Tuning a minibinder against a CheY-like receiver domain

The target is a CheY-like receiver domain-containing protein from Shewanella: MLDNIKNAPSLNGFNVLLVDDVNINLVLGKRLLTKLGVNVDIADSGAQCLEKMNLNDYHLILLDIQMEPMTGLETMARIRKQARWNQVSIVAVSSSLTEEVISQCRAFSVEQFLKRPFLKADLEAVLSSVAKKG

The starting design is a 64-residue minibinder: MGEGEEEEEEEEEEEEQLRRDLRVLYRQFRKEMREVAAASRSSRRELRREVIKRVRIYKKILLD

Folding the sequences together gives this model.
């Protein structure tokens, strides 16, 4: 057995909030994140995302763009308006990554994206990029 | 009580969680297939293909 686990960045104590208003997306994302060894919380709305950020500190928010009534864009805007959260790492998740969506996210200093469906390797790459900043 | 009994209880709990997760997937699949049936005739075939492809990926994630 090769040292696949040893090649992953250290994720001890790494806290992720997974935000999506579709139940299966939360189930799948939580399962994959758990297998990668991170601490994962879930939120089923933009409002719940903000509530949980008030209660806990997260290194990374995985934020679905296509939520209602508070969209992912509205959620990231509210996060970026608060000084305590204006530097938090956000990865935008979408089933469609058009140039318009990417441009809108970049207006809120969100530079990383994850297209659904994603697999363990896609998540691992994103987590590695974010973890290197800590 | 031994470690064997604790491991057996964990295994049963994991199996129950997998069954619950598969039911969530199946419920979502049925919902999406109803939406495909309601879509325009010209787009149904492509939409059905996309749903089936995605469900196969999701099932693989859950079983892996």
């Amino acid at each position: 057995m090769l040292d696949n686990i040893k090649n992953a960045p250290s994720l001890n104590g790494f806290n992720v909030l997974l935000v999506d208003d579709v139940n299966i997306n939360l189930v799948l994302g939580k399962r994959l994140l758990t297998k990668l060894g991170v601490n994962v919380d879930i939120a089923d709305s933009g409002a719940q995302c903000l509530e949980k950020m008030n209660l806990n500190d997260y290194h990374l928010i995985l934020l679905d763009i296509q939520m209602e009534p508070m969209t992912g864009l509205e959620t990231m805007a509210r996060i970026r308006k608060q000084a305590r959260w204006n530097q938090v790492s956000i990865v935008a998740v979408s089933s469609s990554l058009t140039e318009e969506v990417i441009s809108q996210c970049r207006a809120f200093s969100v530079e990383q994206f994850l297209k659904r469906p994603f697999l363990k390797a896609d998540l691992e790459a994103v987590l590695s990029s974010v973890a290197k900043k800590g | 009580m031994g470690e064997g009994e604790e491991e057996e209880e964990e295994e049963e709990e994991e199996e129950e969680q997998l069954r619950r997760d598969l039911r969530v997937l199946y419920r979502q699949f049925r919902k999406e297939m109803r939406e495909v049936a309601a879509a325009s005739r010209s787009s149904r075939r492509e939409l059905r293909r996309e749903v089936i492809k995605r469900v196969r990926i999701y099932k693989k994630i859950l079983l892996d």

The site combines a hydrophobic helical surface (target Ile24, Val27, Leu28 and Leu32) with polar Asn23, positively charged Arg31 and Lys35, and the loop residues Pro117 and Leu119. The binder initially meets it with Asp21, Val24, Leu25 and Gln28 from its first helix, Ile57, Tyr58, Ile61 and Leu62 from its second, and Asp64 at its tail.

All structures and binding outcomes here are computed predictions, not measurements. Each candidate is made from, and compared with, the best design so far, called the parent.

What does D21E+L62Y do to the starting design? Predicted affinity decreases sharply. In the parent, binder Asp21 rests against target Val27 and forms a salt bridge with Arg31, while binder Leu62 touches target Leu28 and makes a backbone hydrogen bond to Arg31. The candidate has no reliable binding position. Either a longer acid or a bulky ring might spoil the fit, but their effects cannot be separated.

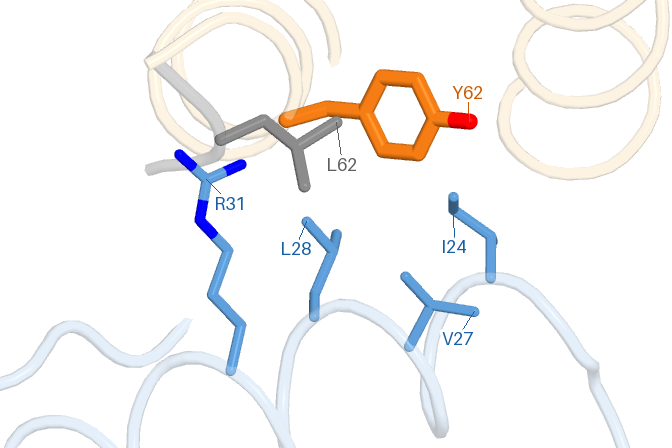
L62Y near target Ile24, Val27, Leu28 and Arg31, with the old side chain gray, the new one orange and target residues blue. Dashes in these pictures mark polar contacts in a single prediction; the text follows the consensus of the predictions, so the two can differ.

How about E35R, a charge reversal on the first helix? It scores above the parent and replaces it. Neither side chain keeps contact with the target, so the contacts don't explain the gain.

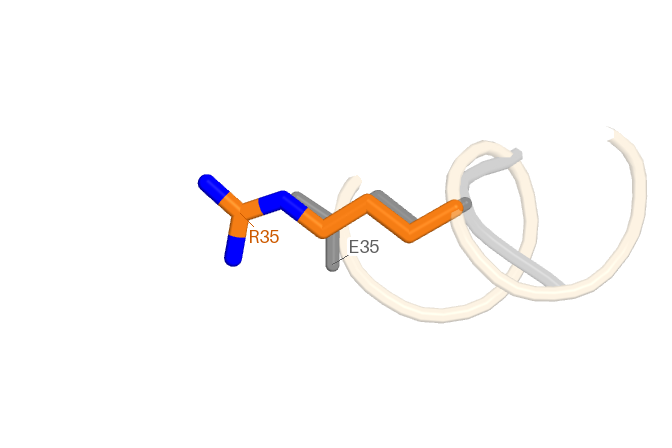
E35R, with no target residue close enough to draw.

What comes of D21P+L25M+R54N? The predicted effect is strongly negative. In this parent, binder Asp21 and Leu25 lie against target Val27 and Ile24 respectively, and binder Arg54 has no lasting partner. The candidate cannot be placed with confidence. Proline is a plausible cause, since it lacks the backbone hydrogen that helps hold a helix together, though it is not tested alone here.

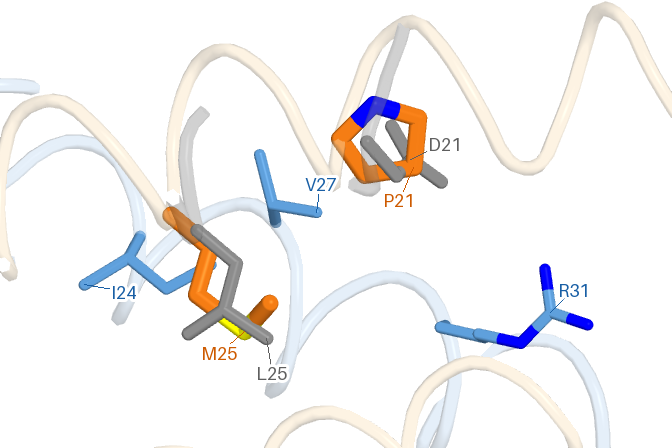
D21P+L25M laid onto the parent's pose, beside target Ile24, Val27 and Arg31.

Does L62I, near the end of the second helix, make a difference? It scores far below the parent. Binder Leu62 contacts target Leu28 and hydrogen bonds through the backbone to Arg31, whereas the isoleucine version finds no convincing placement. Isoleucine is the same size but branches closer to the backbone, a change of shape that this particular parent seems unable to absorb.

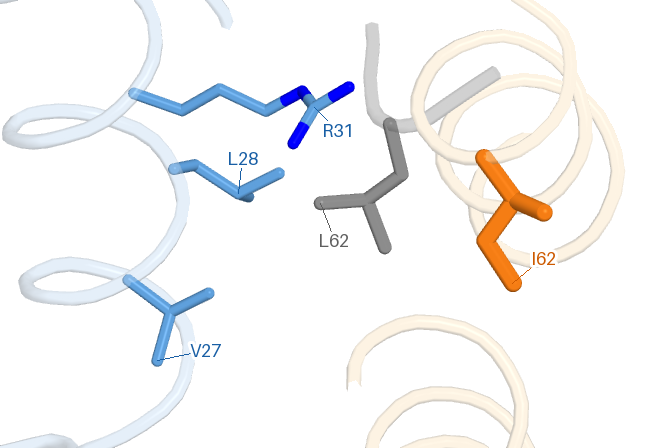
L62I overlaid on the parent's pose, with target Val27, Leu28 and Arg31.

Where does L25F+Q28H+V55A land? Predicted affinity increases, and this becomes the parent. Binder His28 keeps the glutamine's contact with target Ile24, while binder Phe25 only grazes that residue, where leucine sat against it. Binder position 55 has no steady contact either way.

The second helix also changes its contacts. Binder Tyr58 now reaches target Ile24, and binder Ile61 gains a backbone hydrogen bond to target Lys35. The backbone bonds from binder Leu62 to target Arg31 and from binder Asp64 to target Lys35 disappear. The binder may be seated better overall, but no single substitution can take the credit.

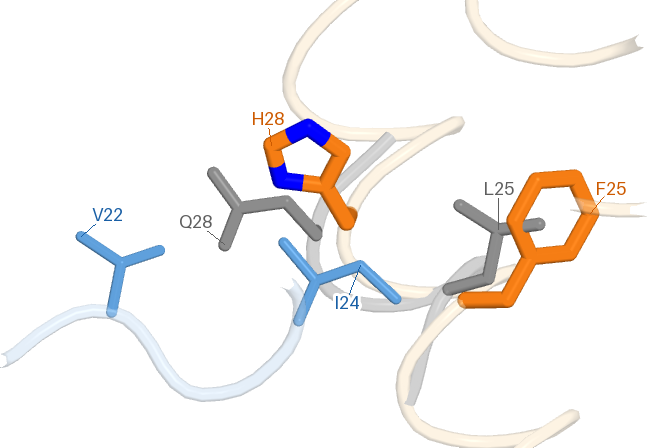
L25F+Q28H beside target Val22 and Ile24.

What happens with D21P alone? The predicted effect is negative. Binder Pro21 still touches target Val27, but the salt bridge to target Arg31 is gone, although binder Leu62 regains its backbone bond there. Lost charge pairing, strain in the helix, or both could account for the decline.

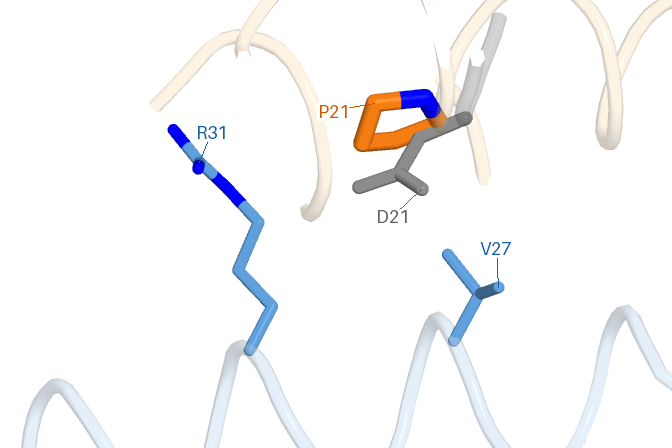
D21P next to target Val27 and Arg31.

How does E32Q+A39S+L62I fare? Predicted affinity decreases steeply, and no dependable complex emerges. Binder Glu32, on the first helix, and Ala39, in the connecting loop, have no regular target partners in the parent. Only Leu62 does, against target Leu28, but that alone does not identify the cause.

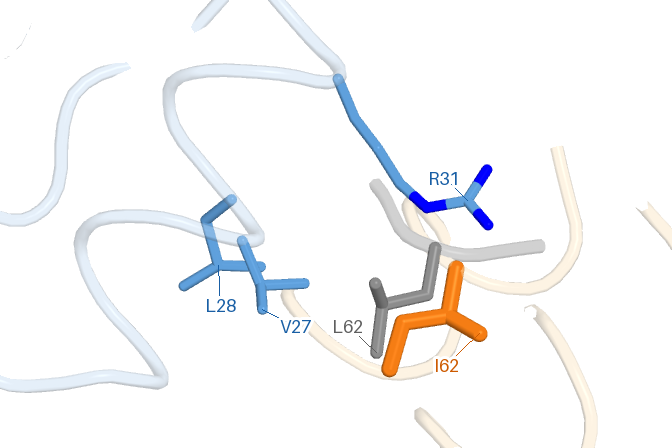
L62I from this candidate, superimposed on the parent's pose near target Val27, Leu28 and Arg31.

And L62I by itself, on the current parent? It scores about level, so the parent stays. Binder Ile62 keeps the contact with target Leu28, adds Val27 and Arg31, and makes a backbone hydrogen bond to Arg31. More contacts evidently need not mean higher predicted affinity. The same substitution is very costly before L25F+Q28H+V55A, so its effect depends on the surrounding sequence.

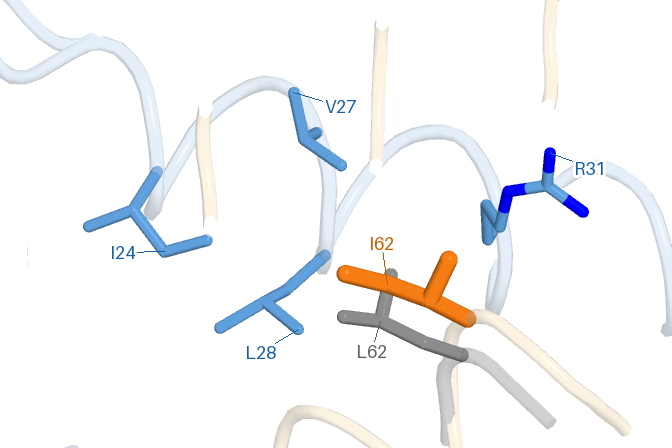
L62I among target Ile24, Val27, Leu28 and Arg31.

What is the effect of L18W+Y58L? The candidate scores far below the parent, with no trustworthy placement. Binder Leu18 only brushes target Arg31 in the parent, but binder Tyr58 spans target Ile24 and Leu28. Leucine may be too small to cover that hydrophobic surface, although the large tryptophan could also interfere.

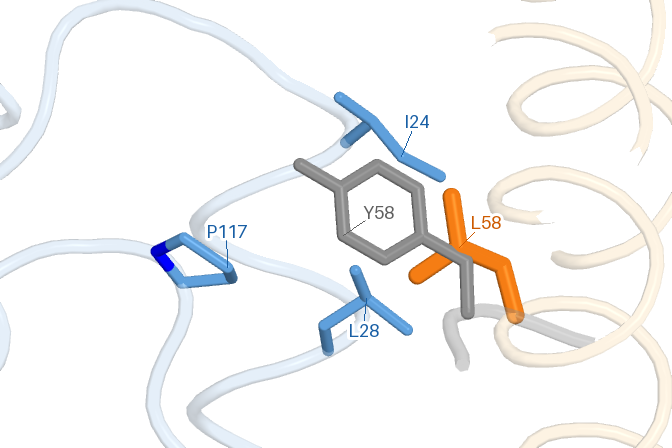
Y58L with target Ile24, Leu28 and Pro117.

What if the second helix takes R54M+I61T+L62Y? The predicted effect is heavily negative, and the binding position becomes uncertain. In the parent, binder Arg54 leans on target Pro117 and binder Leu62 on target Leu28. Binder Ile61 covers target Leu28 and Leu32 and has its backbone bond to Lys35. Small, polar threonine probably suits those leucines poorly, but the other substitutions may contribute.

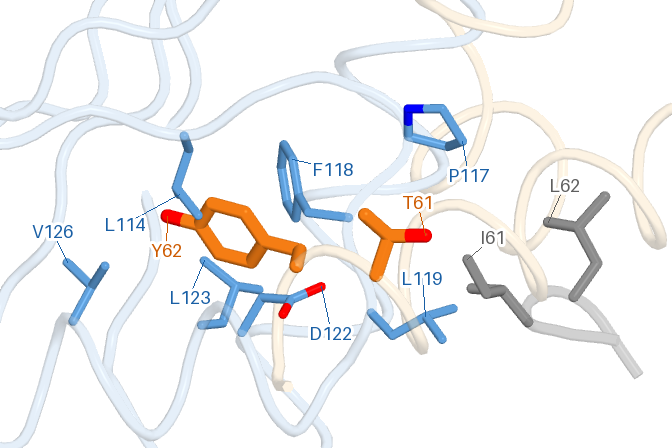
I61T+L62Y laid onto the parent's pose, with target residues including Pro117, Phe118 and Leu119.

How does D21N+F25Y+I61Y compare? Predicted affinity decreases greatly, with no well-defined complex. Asparagine removes the charge that binder Asp21 offers target Arg31, and binder Tyr25 adds a hydroxyl to a ring that hardly reaches target Ile24. Binder Tyr61 may be too bulky for isoleucine's place on target Leu28 and Leu32. Their individual shares are unknown.

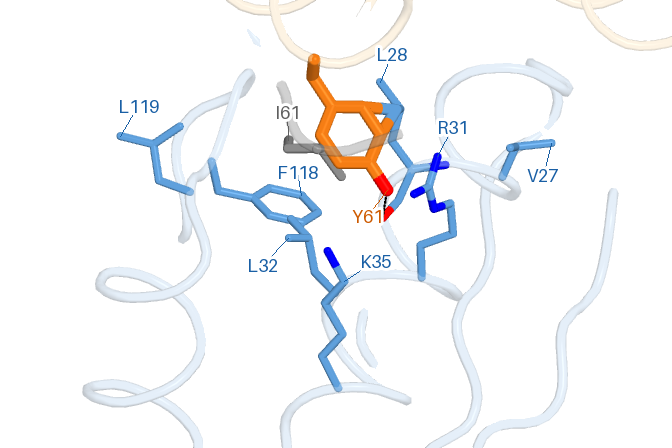
I61Y with target residues including Leu28, Leu32, Lys35 and Leu119.

What does L18K+R27Y bring to the first helix? Predicted affinity is essentially unchanged, and the parent is kept. Binder Lys18 skims target Arg31 just as leucine does, and binder position 27 remains without a steady partner. A backbone bond from binder Leu62 to target Arg31 and a salt bridge from binder Asp64 to target Lys35 appear, without a net benefit.

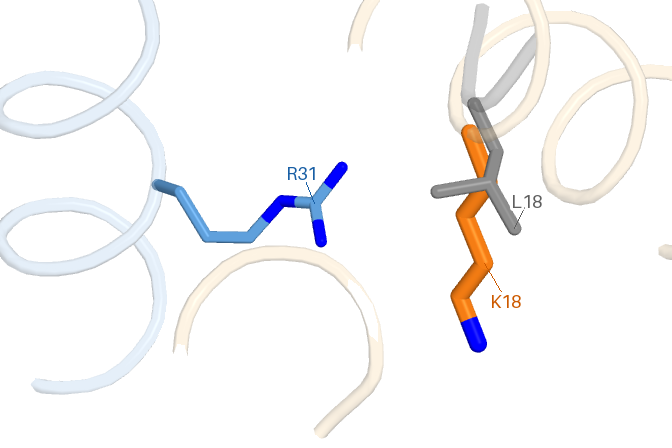
L18K beside target Arg31.

Does E32Q matter on its own? The predicted effect is neutral, and it is not carried forward. Neither side chain holds a target contact. Since E32Q and L62I are each tolerated on this parent, the loss with E32Q+A39S+L62I points to A39S or to the combination.

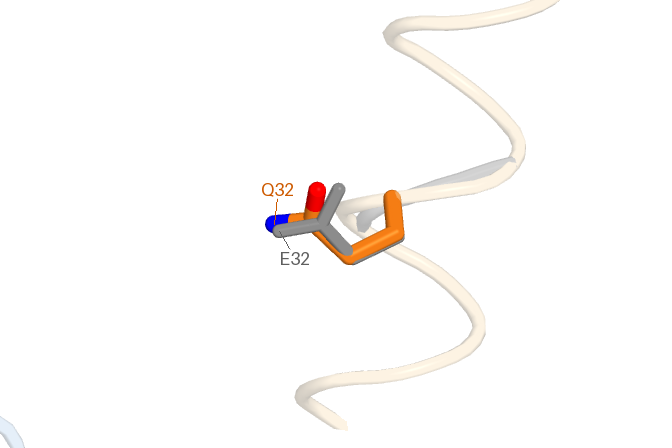
E32Q, with the parent laid onto the new pose and no target residue near enough to draw.

What about R20A+S42E, with a substitution on each helix? This candidate scores above the parent and takes its place. Neither position engages the target steadily before or after, so the contacts offer no explanation. Alanine favors helices, and glutamate often suits a helix's beginning, so a steadier fold is one possibility.

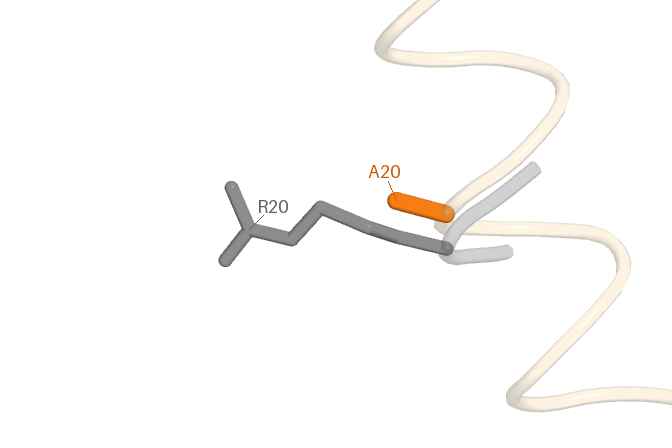
R20A, with no target residue within drawing distance.

How does V24Y+R54V turn out? It scores far below the parent and cannot be positioned reliably. In the parent, binder Val24 nestles against target Asn23, Ile24 and Val27, where tyrosine may not fit. Binder Arg54 reaches target Pro117, which a short valine might miss. Either change could be responsible.

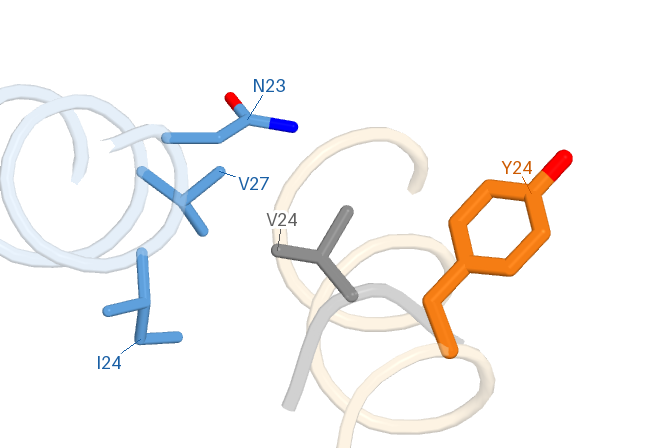
V24Y overlaid on the parent's pose, near target Asn23, Ile24 and Val27.

What follows from F25Y+I61L? Predicted affinity decreases by a wide margin. Binder Tyr25 grazes target Ile24 much as phenylalanine does. Binder Leu61, however, retains only target Leu119, losing isoleucine's contacts with Leu28 and Leu32 and its backbone bond to Lys35. Binder Leu62 regains its backbone bond to target Arg31. The lost packing suggests that shape at position 61 matters, though I61L is not isolated.

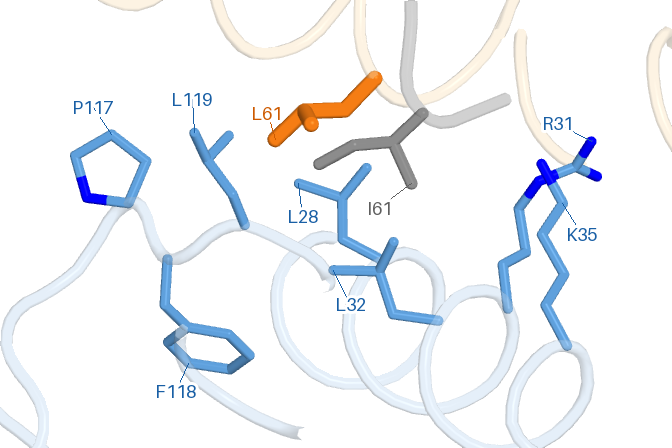
I61L with target residues including Leu28, Leu32, Lys35 and Leu119.

The best design overall carries R20A+L25F+Q28H+E35R+S42E+V55A, scores far above the start, and has a confidently predicted interface: MGEGEEEEEEEEEEEEQLRADLRVFYRHFRKEMRRVAAASRESRRELRREVIKRARIYKKILLD

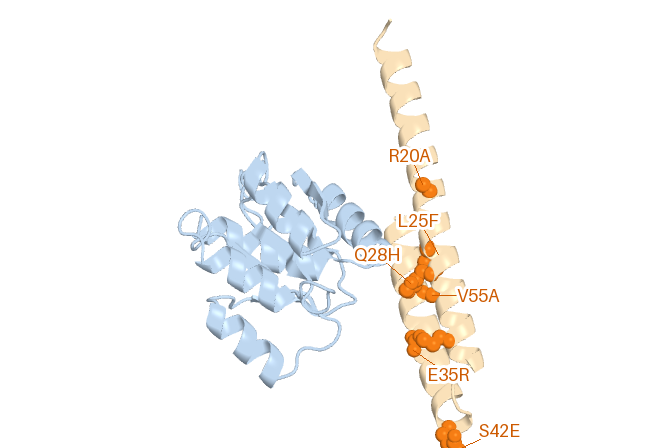
The final complex, with the target pale blue, the binder pale orange and side chains that differ from the start as orange spheres.

For this target, the predictions favor closely fitted hydrophobic side chains with an acid alongside. On the binder's second helix, that means a branched isoleucine at 61 for target Leu28, Leu32 and Leu119, and an aromatic tyrosine at 58 for target Ile24 and Leu28. Binder Leu62 also covers target Leu28, with isoleucine tolerated only in some sequences, while binder Ile57 and the long Arg54 meet target Pro117.

On the first helix, the predictions favor aspartate at 21 opposite target Arg31 and a compact valine at 24, with binder His28 resting on target Ile24. They disfavor proline at 21, and candidates carrying tyrosine at 24 or 62, leucine at 58, or threonine, tyrosine or leucine at 61, although those appear only in combinations. Every predicted gain leaves binder positions 21, 24, 58, 61 and 62 intact and comes from changes at the edge of the interface or away from it.